# Mutating a nanobody against a PaaI family thioesterase

Our target was a PaaI family thioesterase from a Nitrospinota bacterium.

Target sequence: MSRSWTREEVERVFQARWQGNFNDLLGFEVLEAAEGFARVAMPVEPRLHQPFGIVHGGALASLADTVGGVGSFVSHPVGTELVTVEMKINFVRPVKEGTLVGEAKALHLGRKTSVWEIRILDDAERLICFASATYMVIKEA

Starting nanobody, numbered sequentially like the target: QVQLVESGGALVQPGGSLRLSCAASGFTIISALVRWYRQAPGKEREWVAGMSAAGDKISYEDSVKGRFTISRDDARNTVYLQMNSLKPEDTAVYYCNVQTGNKYWGQGTQVTVSS

The predicted pose of the binder on its target:
């Protein structure tokens, strides 16, 4: 991909549309979006903890799915509708605070499907999660 | 040409206060994830404070909570760390980090808390 989306594009297409929904509830912030690549932050707040005081695996899985989804979305014409088909995630390291950053890099960008490698990193750049995900076009633009 | 420059590090007595600044040039901090780190001699660099890209969610490492305050001034393209009630264990080189699509680091500023 030769161009990252501008802050205005990211705000209009992602942040504004996320108001009041699950992505907003989890506090996701798009840092970068480009064909084949995305970064999304998740600031940790107590509501994201599981009962033992570390970030809930479901919140981590949601971040992984979302960053792959952002990357997939911007890698197709605007108006394309996509769904997650499959995701596998390994929870490598616990984390309880700070801001997590998910990075998605495309391994395959097809017309109907895309496959993504996803890493979630903490403030010290330690690997928290590794995931792969497959997204599928269900309606072309 | 992209640059982060920290300033404000000094020698202070225990109980004193300092305000660190981190001025960005060559890029904007608007909608950037901003963090402060510190590294004491012989120790790993550790996260101290962070502010979300929207600026509305702030977090602190437990040992500084209530004493340190992170802030940003988008108009001046500058990040701040107000440090109050300083202790000898706060002695470290303090670094600011700004993450947009890339991560940018400053060169660090020395804070020394000693009698």
């Amino acid at each position: 991909m030769s161009r990252s989306w501008t802050r205005e594009e990211v705000e209009r297409v992602f942040q504004a549309r996320w108001q009041g929904n699950f992505n907003d509830l989890l506090g996701f912030e798009v840092l970068e979006a480009a064909e084949g690549f995305a970064r999304v932050a998740m600031p940790v707040e107590p509501r994201l903890h599981q009962p033992f005081g570390i970030v809930h695996g479901g919140a981590l899985a949601s971040l992984a799915d979302t960053v792959g989804g952002v990357g997939s979305f911007v890698s197709h014409p605007v108006g394309t509708e996509l769904v997650t088909v499959e995701m596998k995630i390994n929870f490598v390291r616990p984390v309880k605070e700070g801001t997590l950053v998910g990075e998605a890099k495309a391994l395959h960008l097809g017309r109907k499907t895309s496959v993504w490698e996803i890493r979630i990193l903490d403030d010290a750049e330690r690997l928290i999660c590794f995931a792969s995900a497959t997204y599928m076009v269900i309606k072309e633009a | 040409q992209v640059q982060l420059v920290e300033s404000g590090g000094a020698l202070v007595q225990p109980g004193g206060s300092l305000r660190l600044s981190c001025a960005a040039s060559g890029f904007t901090i608007i909608s950037a994830l901003v963090r402060w780190y510190r590294q004491a001699p012989g120790k790993e660099r550790e996260w101290v404070a962070g502010m979300s890209a929207a600026g509305d969610k702030i977090s602190y490492e437990d040992s500084v909570k209530g004493r340190f305050t992170i802030s940003r001034d988008d108009a001046r393209n500058t990040v701040y760390l107000q440090m109050n009630s300083l202790k000898p264990e706060d002695t470290a080189v303090y670094y600011c980090n700004v993450q947009t699509g890339n991560k940018y680091w400053g060169q660090g500023t020395q804070v020394t808390v000693s009698s």

Every structure and binding outcome here was predicted by modelling the interface, and none was measured.

## Lysine 57 to tyrosine

We began in the binder's CDR2 with lysine 57 to tyrosine, and predicted binding was weaker. The lysine had rested against the target's Pro43 and Glu45, forming a salt bridge with the glutamate. With tyrosine, the model found no convincing placement. Lost charge or added bulk might have been responsible. The starting design remained our template, the base for the next mutation.

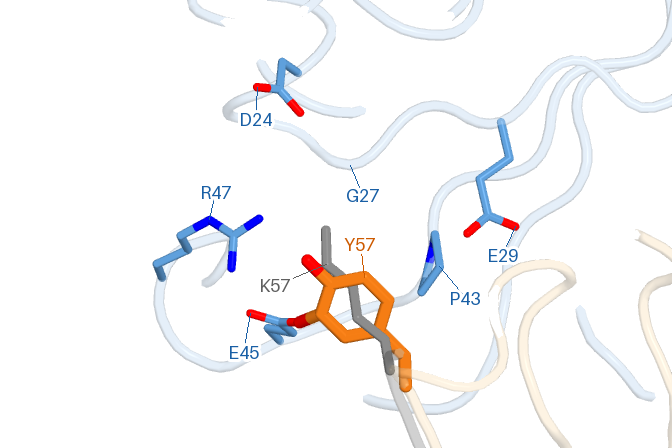
Lysine 57 to tyrosine, with the old side chain gray, the new one orange, and target residues including Pro43, Glu45 and Arg47 blue. Only one of the repeated predictions is pictured each time, with dashes for its possible hydrogen bonds; the text follows the consensus of the predictions, so the two can differ.

## Lysine 103 to aspartate

In CDR3, lysine 103 to aspartate was predicted to be deleterious. The lysine had formed a salt bridge with the target's Glu125, and the variant could not be placed reliably. Reversing the charge plausibly turned attraction into repulsion, and the lysine stayed.

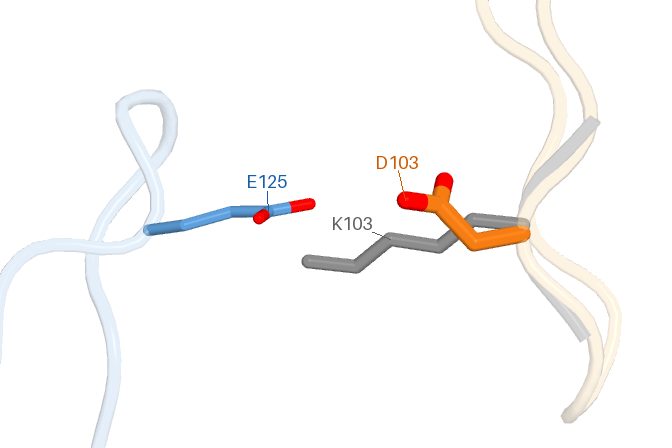
Lysine 103 to aspartate, overlaid on the template's pose, with target Glu125.

## Alanine 53 to valine and glycine 101 to threonine

This step paired alanine 53 to valine in CDR2 with glycine 101 to threonine in CDR3, for a predicted gain. Valine preserved the alanine's backbone hydrogen bond and packing with the target's Glu29. Threonine gave up the glycine's backbone hydrogen bond to target Arg39 and leaned on target Glu32. Either larger side chain might have filled space better, so we could credit only the pair. Both entered the template.

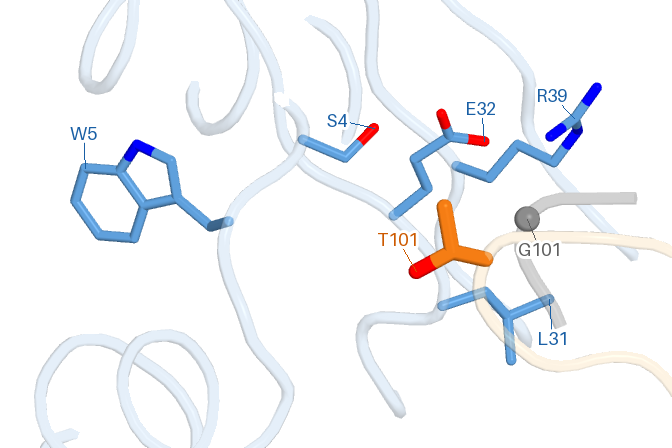
Glycine 101 to threonine, with target Leu31, Glu32 and Arg39.

## Serine 59 to glutamine and lysine 103 to histidine

Serine 59 to glutamine in CDR2, with lysine 103 to histidine in CDR3, made the design far less likely to bind, by the model. No dependable arrangement emerged. The serine had only grazed the target's Gly98 and Asp123, where glutamine may have been too long. Histidine, being mostly uncharged, would also poorly replace the lysine's salt bridge to target Glu125. Neither was kept.

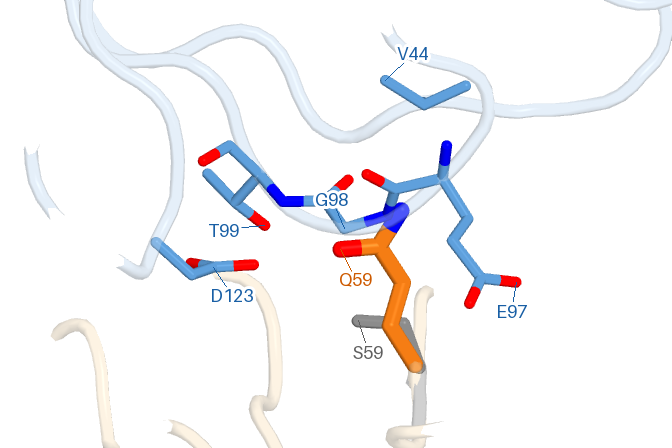
Serine 59 to glutamine, overlaid on the template's pose, with target Gly98 and Asp123.

## Alanine 54 to glutamate and threonine 101 to asparagine

Together, alanine 54 to glutamate in CDR2 and threonine 101 to asparagine in CDR3 were predicted to be neutral. Glutamate retained the backbone hydrogen bond to the target's Glu29 but brought a like charge close to it. Residue 101 moved from target Glu32 to Ser4.

Elsewhere, the binder's Gln99, Thr100 and Lys103 gained contacts with target Arg39, while packing against target Arg7 and Leu31 was lost. These changes perhaps cancelled out, and the template stood.

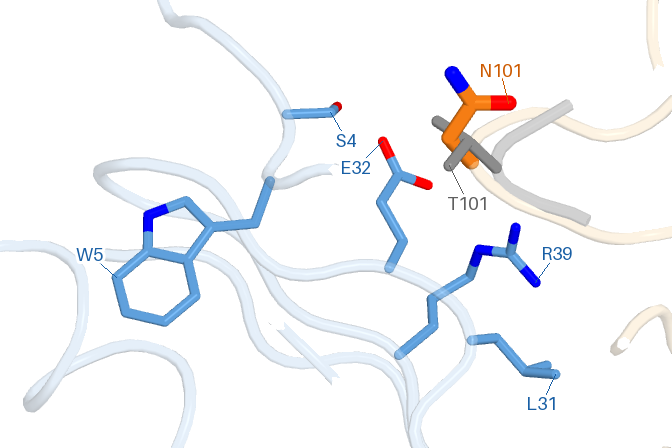
Threonine 101 to asparagine, with target Ser4, Glu32 and Arg39.

## Lysine 57 to valine

With lysine 57 to valine in CDR2, predicted binding was stronger. Valine surrendered the salt bridge but still nestled against the target's Pro43 and Glu45. That bridge was evidently dispensable, suggesting that tyrosine's problem had been size or shape.

The surroundings shifted too. Binder Trp47 reached target Ala124, and binder Ser59 gained a hydrogen bond to target Asp123. Binder Ala54 lost its bond to target Glu29, binder Gln99 left target Leu31, and binder Asp56 traded one acidic target neighbour, Glu29, for another, Glu45. Valine was carried forward.

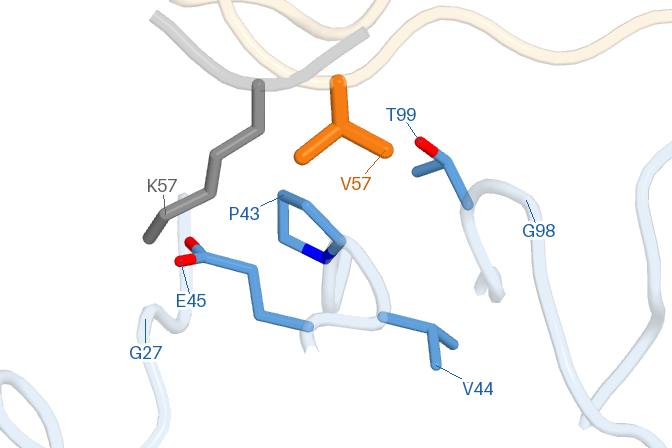
Lysine 57 to valine, with target Pro43, Val44 and Glu45.

## Serine 52 to phenylalanine and threonine 101 to leucine

Serine 52 to phenylalanine in CDR2 and threonine 101 to leucine in CDR3 brought a large predicted loss. The serine had sat against the target's Pro43, while the threonine by now only brushed the target's N-terminal stretch, Leu31 and Glu32. The variant had no trustworthy placement. A ring might have crowded Pro43, though leucine could also have contributed. Both were dropped.

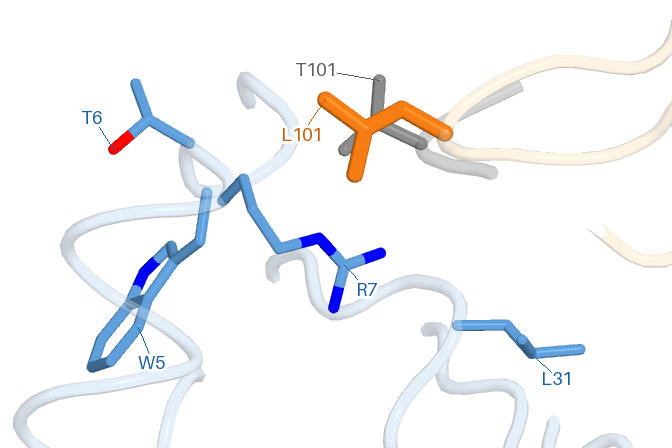
Threonine 101 to leucine, with target Trp5, Thr6, Arg7 and Leu31.

## Glutamine 99 to leucine

A single CDR3 mutation, glutamine 99 to leucine, was predicted to be strongly deleterious. In this template, the glutamine formed a hydrogen bond with the target's Arg39. Leucine instead lay against target Leu31, Arg39 and Val101. Meanwhile, binder Leu33 lost contact with target Leu31, binder Arg35 lost its hydrogen bond to the target's Thr99 backbone, and binder Lys103 lost a salt bridge to target Glu103. Greasy contact apparently could not replace this polar network, so glutamine stayed.

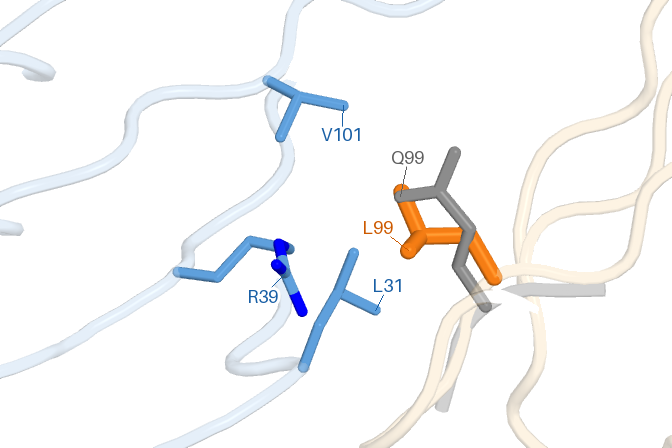
Glutamine 99 to leucine, with target Leu31, Arg39 and Val101.

## Glutamine 99 to tyrosine and threonine 101 to alanine

Still in CDR3, glutamine 99 to tyrosine with threonine 101 to alanine left predicted binding much weaker. Yet tyrosine made hydrogen bonds to the target's Arg39 and Glu103 and pressed against its Arg39 and Val101. Alanine, like threonine, hardly met the target.

The cost may have fallen on the neighbours: binder Thr100 lost its backbone hydrogen bond to Arg39, and binder Lys103 again lost its bridge to Glu103. The template was unchanged.

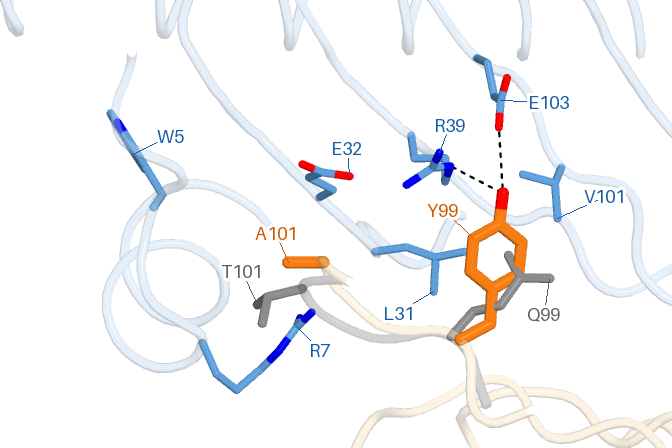
Glutamine 99 to tyrosine and threonine 101 to alanine, with target Glu32, Arg39, Val101 and Glu103.

## Serine 31 to glutamine and leucine 33 to serine

Over in CDR1, serine 31 to glutamine and leucine 33 to serine made binding far less likely, by the model. Ser31 had touched the target's Arg7, and Leu33 had covered the target's Leu31 and Thr99. No reliable complex was found. Shrinking the leucine probably removed useful hydrophobic packing, although glutamine's share was unknown. Both were discarded.

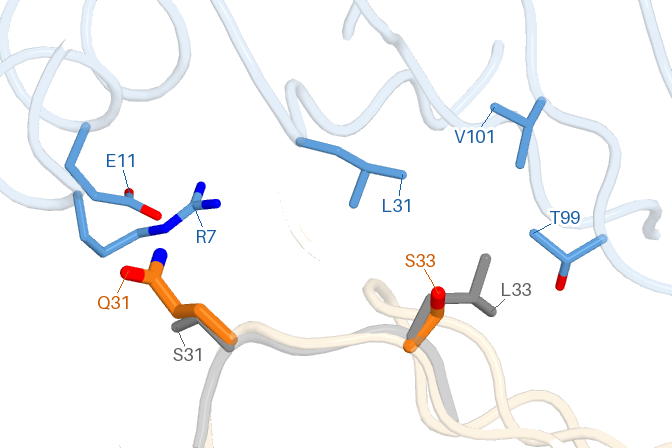
Serine 31 to glutamine and leucine 33 to serine, overlaid on the template's pose, with target Arg7, Leu31 and Thr99.

## Arginine 35 to tyrosine and asparagine 102 to valine

Next came arginine 35 to tyrosine in CDR1 and asparagine 102 to valine in CDR3, and the predicted loss was large. The arginine had formed a salt bridge with the target's Asp123 and a hydrogen bond to its Thr99 backbone. The asparagine had merely skimmed target Glu32 and Arg39. That made losing arginine the likelier cause, but the variant's position was too uncertain to inspect. Neither mutation survived.

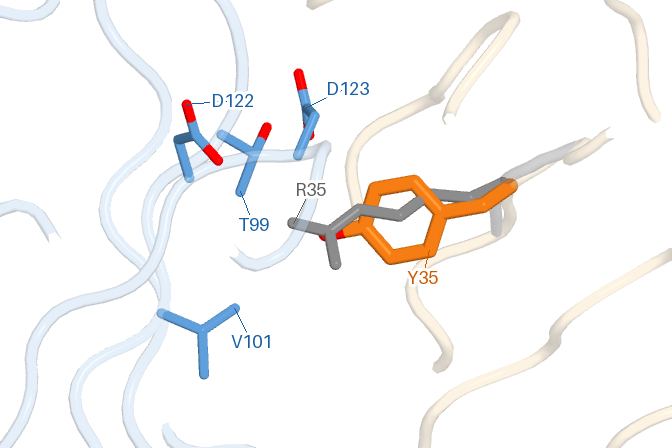
Arginine 35 to tyrosine, overlaid on the template's pose, with target Thr99 and Asp123.

## Serine 52 to asparagine and alanine 54 to lysine

Two CDR2 mutations, serine 52 to asparagine and alanine 54 to lysine, were predicted to be beneficial. The serine had been resting on the target's Pro43. Asparagine kept that contact and added packing and a hydrogen bond with target Glu29. Residue 54, which had scarcely reached Glu29, regained its backbone hydrogen bond. Lysine's charge may also have suited this acidic spot, though no salt bridge appeared. The two joined the template, their separate contributions unresolved.

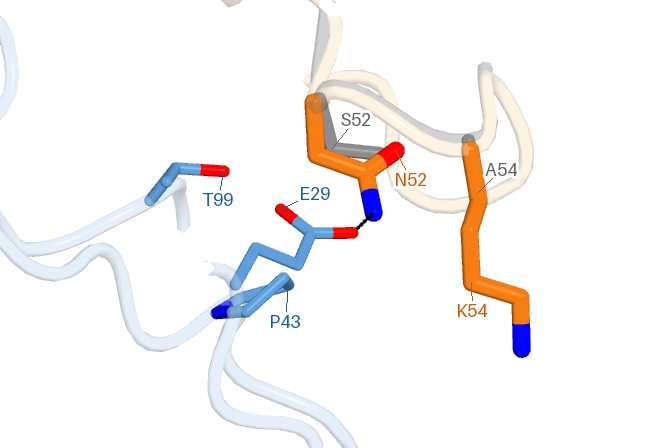
Serine 52 to asparagine and alanine 54 to lysine, with target Glu29, Pro43 and Thr99.

## Valine 57 to phenylalanine and threonine 100 to leucine

After valine 57 to phenylalanine in CDR2 and threonine 100 to leucine in CDR3, predicted binding was far weaker. Valine had fitted against the target's Pro43 and Glu45, and the threonine's backbone had bonded to target Arg39. The model could not settle on a placement. As with tyrosine, an aromatic ring at 57 may have been too bulky, although leucine could not be excluded as a cause. Both were set aside.

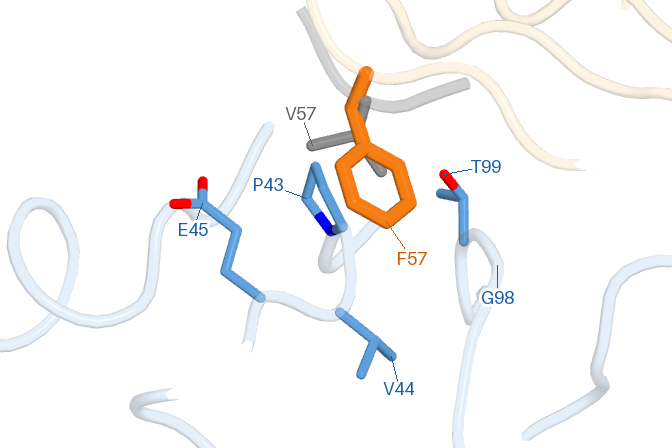
Valine 57 to phenylalanine, with target Pro43, Val44 and Glu45.

## Threonine 100 to arginine and lysine 103 to valine

Within CDR3, threonine 100 to arginine and lysine 103 to valine gave a predicted loss. Residue 100 lost its backbone hydrogen bond to the target's Arg39 and lay against target Arg7, positive beside positive. The lysine had contacted Arg39 and bridged target Glu103 and Glu125, whereas valine only grazed Arg39. Both mutations seemed to worsen the charge match, and neither was retained.

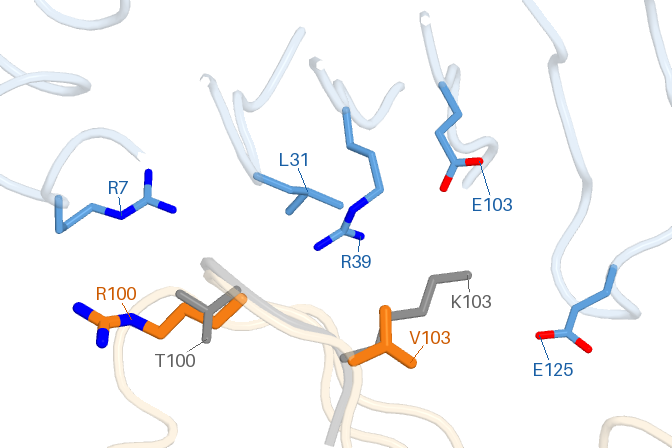
Threonine 100 to arginine and lysine 103 to valine, with target Arg7, Arg39, Glu103 and Glu125.

## Leucine 33 to asparagine and asparagine 52 to histidine

Combining leucine 33 to asparagine in CDR1 with asparagine 52 to histidine in CDR2 was predicted to be highly deleterious. Leucine had packed against the target's Leu31 and Thr99, and Asn52 had engaged the target's Glu29 and Pro43. No credible complex remained. A polar residue at 33 or a ring at 52 could have been responsible, each echoing an earlier step. The template held.

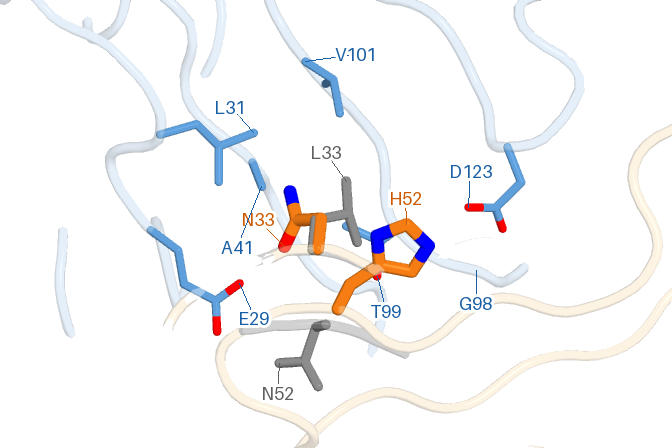
Leucine 33 to asparagine and asparagine 52 to histidine, overlaid on the template's pose, with target Glu29, Leu31 and Thr99.

## Arginine 35 to threonine and serine 59 to threonine

With arginine 35 to threonine in CDR1 and serine 59 to threonine in CDR2, the model judged binding much less likely. Both original residues had held the target's Asp123, arginine by a salt bridge and serine by a hydrogen bond. The variant could not be positioned with confidence. A short, neutral residue at 35 presumably lacked the necessary reach and charge, though branching at 59 might also have interfered. Both were rejected.

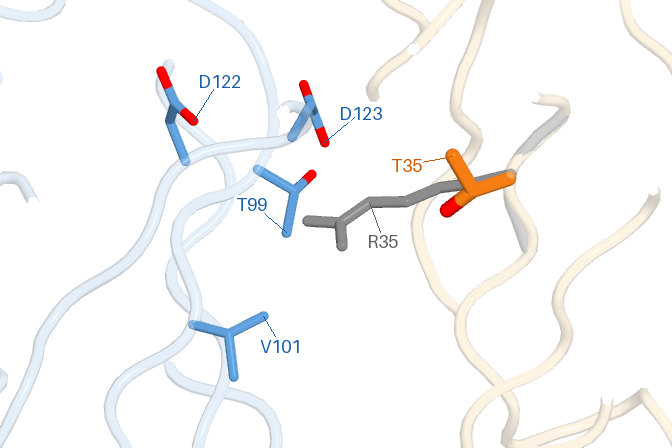
Arginine 35 to threonine, overlaid on the template's pose, with target Thr99 and Asp123.

## What the predictions favored

The best design carried serine 52 to asparagine, alanine 53 to valine, alanine 54 to lysine, lysine 57 to valine and glycine 101 to threonine. Its predicted binding was far stronger than at the start, with moderate confidence in the modelled interface.

Final sequence: QVQLVESGGALVQPGGSLRLSCAASGFTIISALVRWYRQAPGKEREWVAGMNVKGDVISYEDSVKGRFTISRDDARNTVYLQMNSLKPEDTAVYYCNVQTTNKYWGQGTQVTVSS

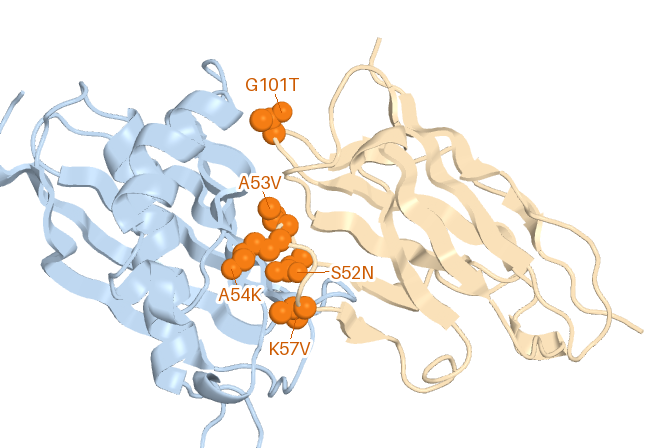
The final complex, with the target pale blue, the binder pale orange, and side chains that differ from the start as orange spheres.

So what did this target want? The predictions favored positive or hydrogen-bonding partners for its acidic residues. The binder's Arg35 met target Asp123, supported by binder Tyr37, Trp47 and Ser59. Binder Lys103 bridged target Glu103 and Glu125, and binder Lys65 paired with target Glu97. Target Glu29 was held by the binder's Asn52 and the backbone of Val53 and Lys54.

They also favored a compact hydrophobic valine at binder position 57, leucine at 33 against target Leu31 and Thr99, and glutamine at 99, which joined the binder's Thr100 backbone in holding target Arg39.

The clearest things to avoid, from single mutations, were tyrosine at 57, leucine at 99 and a negative charge at 103. Paired mutations argued more tentatively against rings at 52 or 99, polar residues at 33, and replacing Arg35. At position 99, extra contacts came with the loss of neighbouring polar bonds, and the predictions favored keeping that network intact.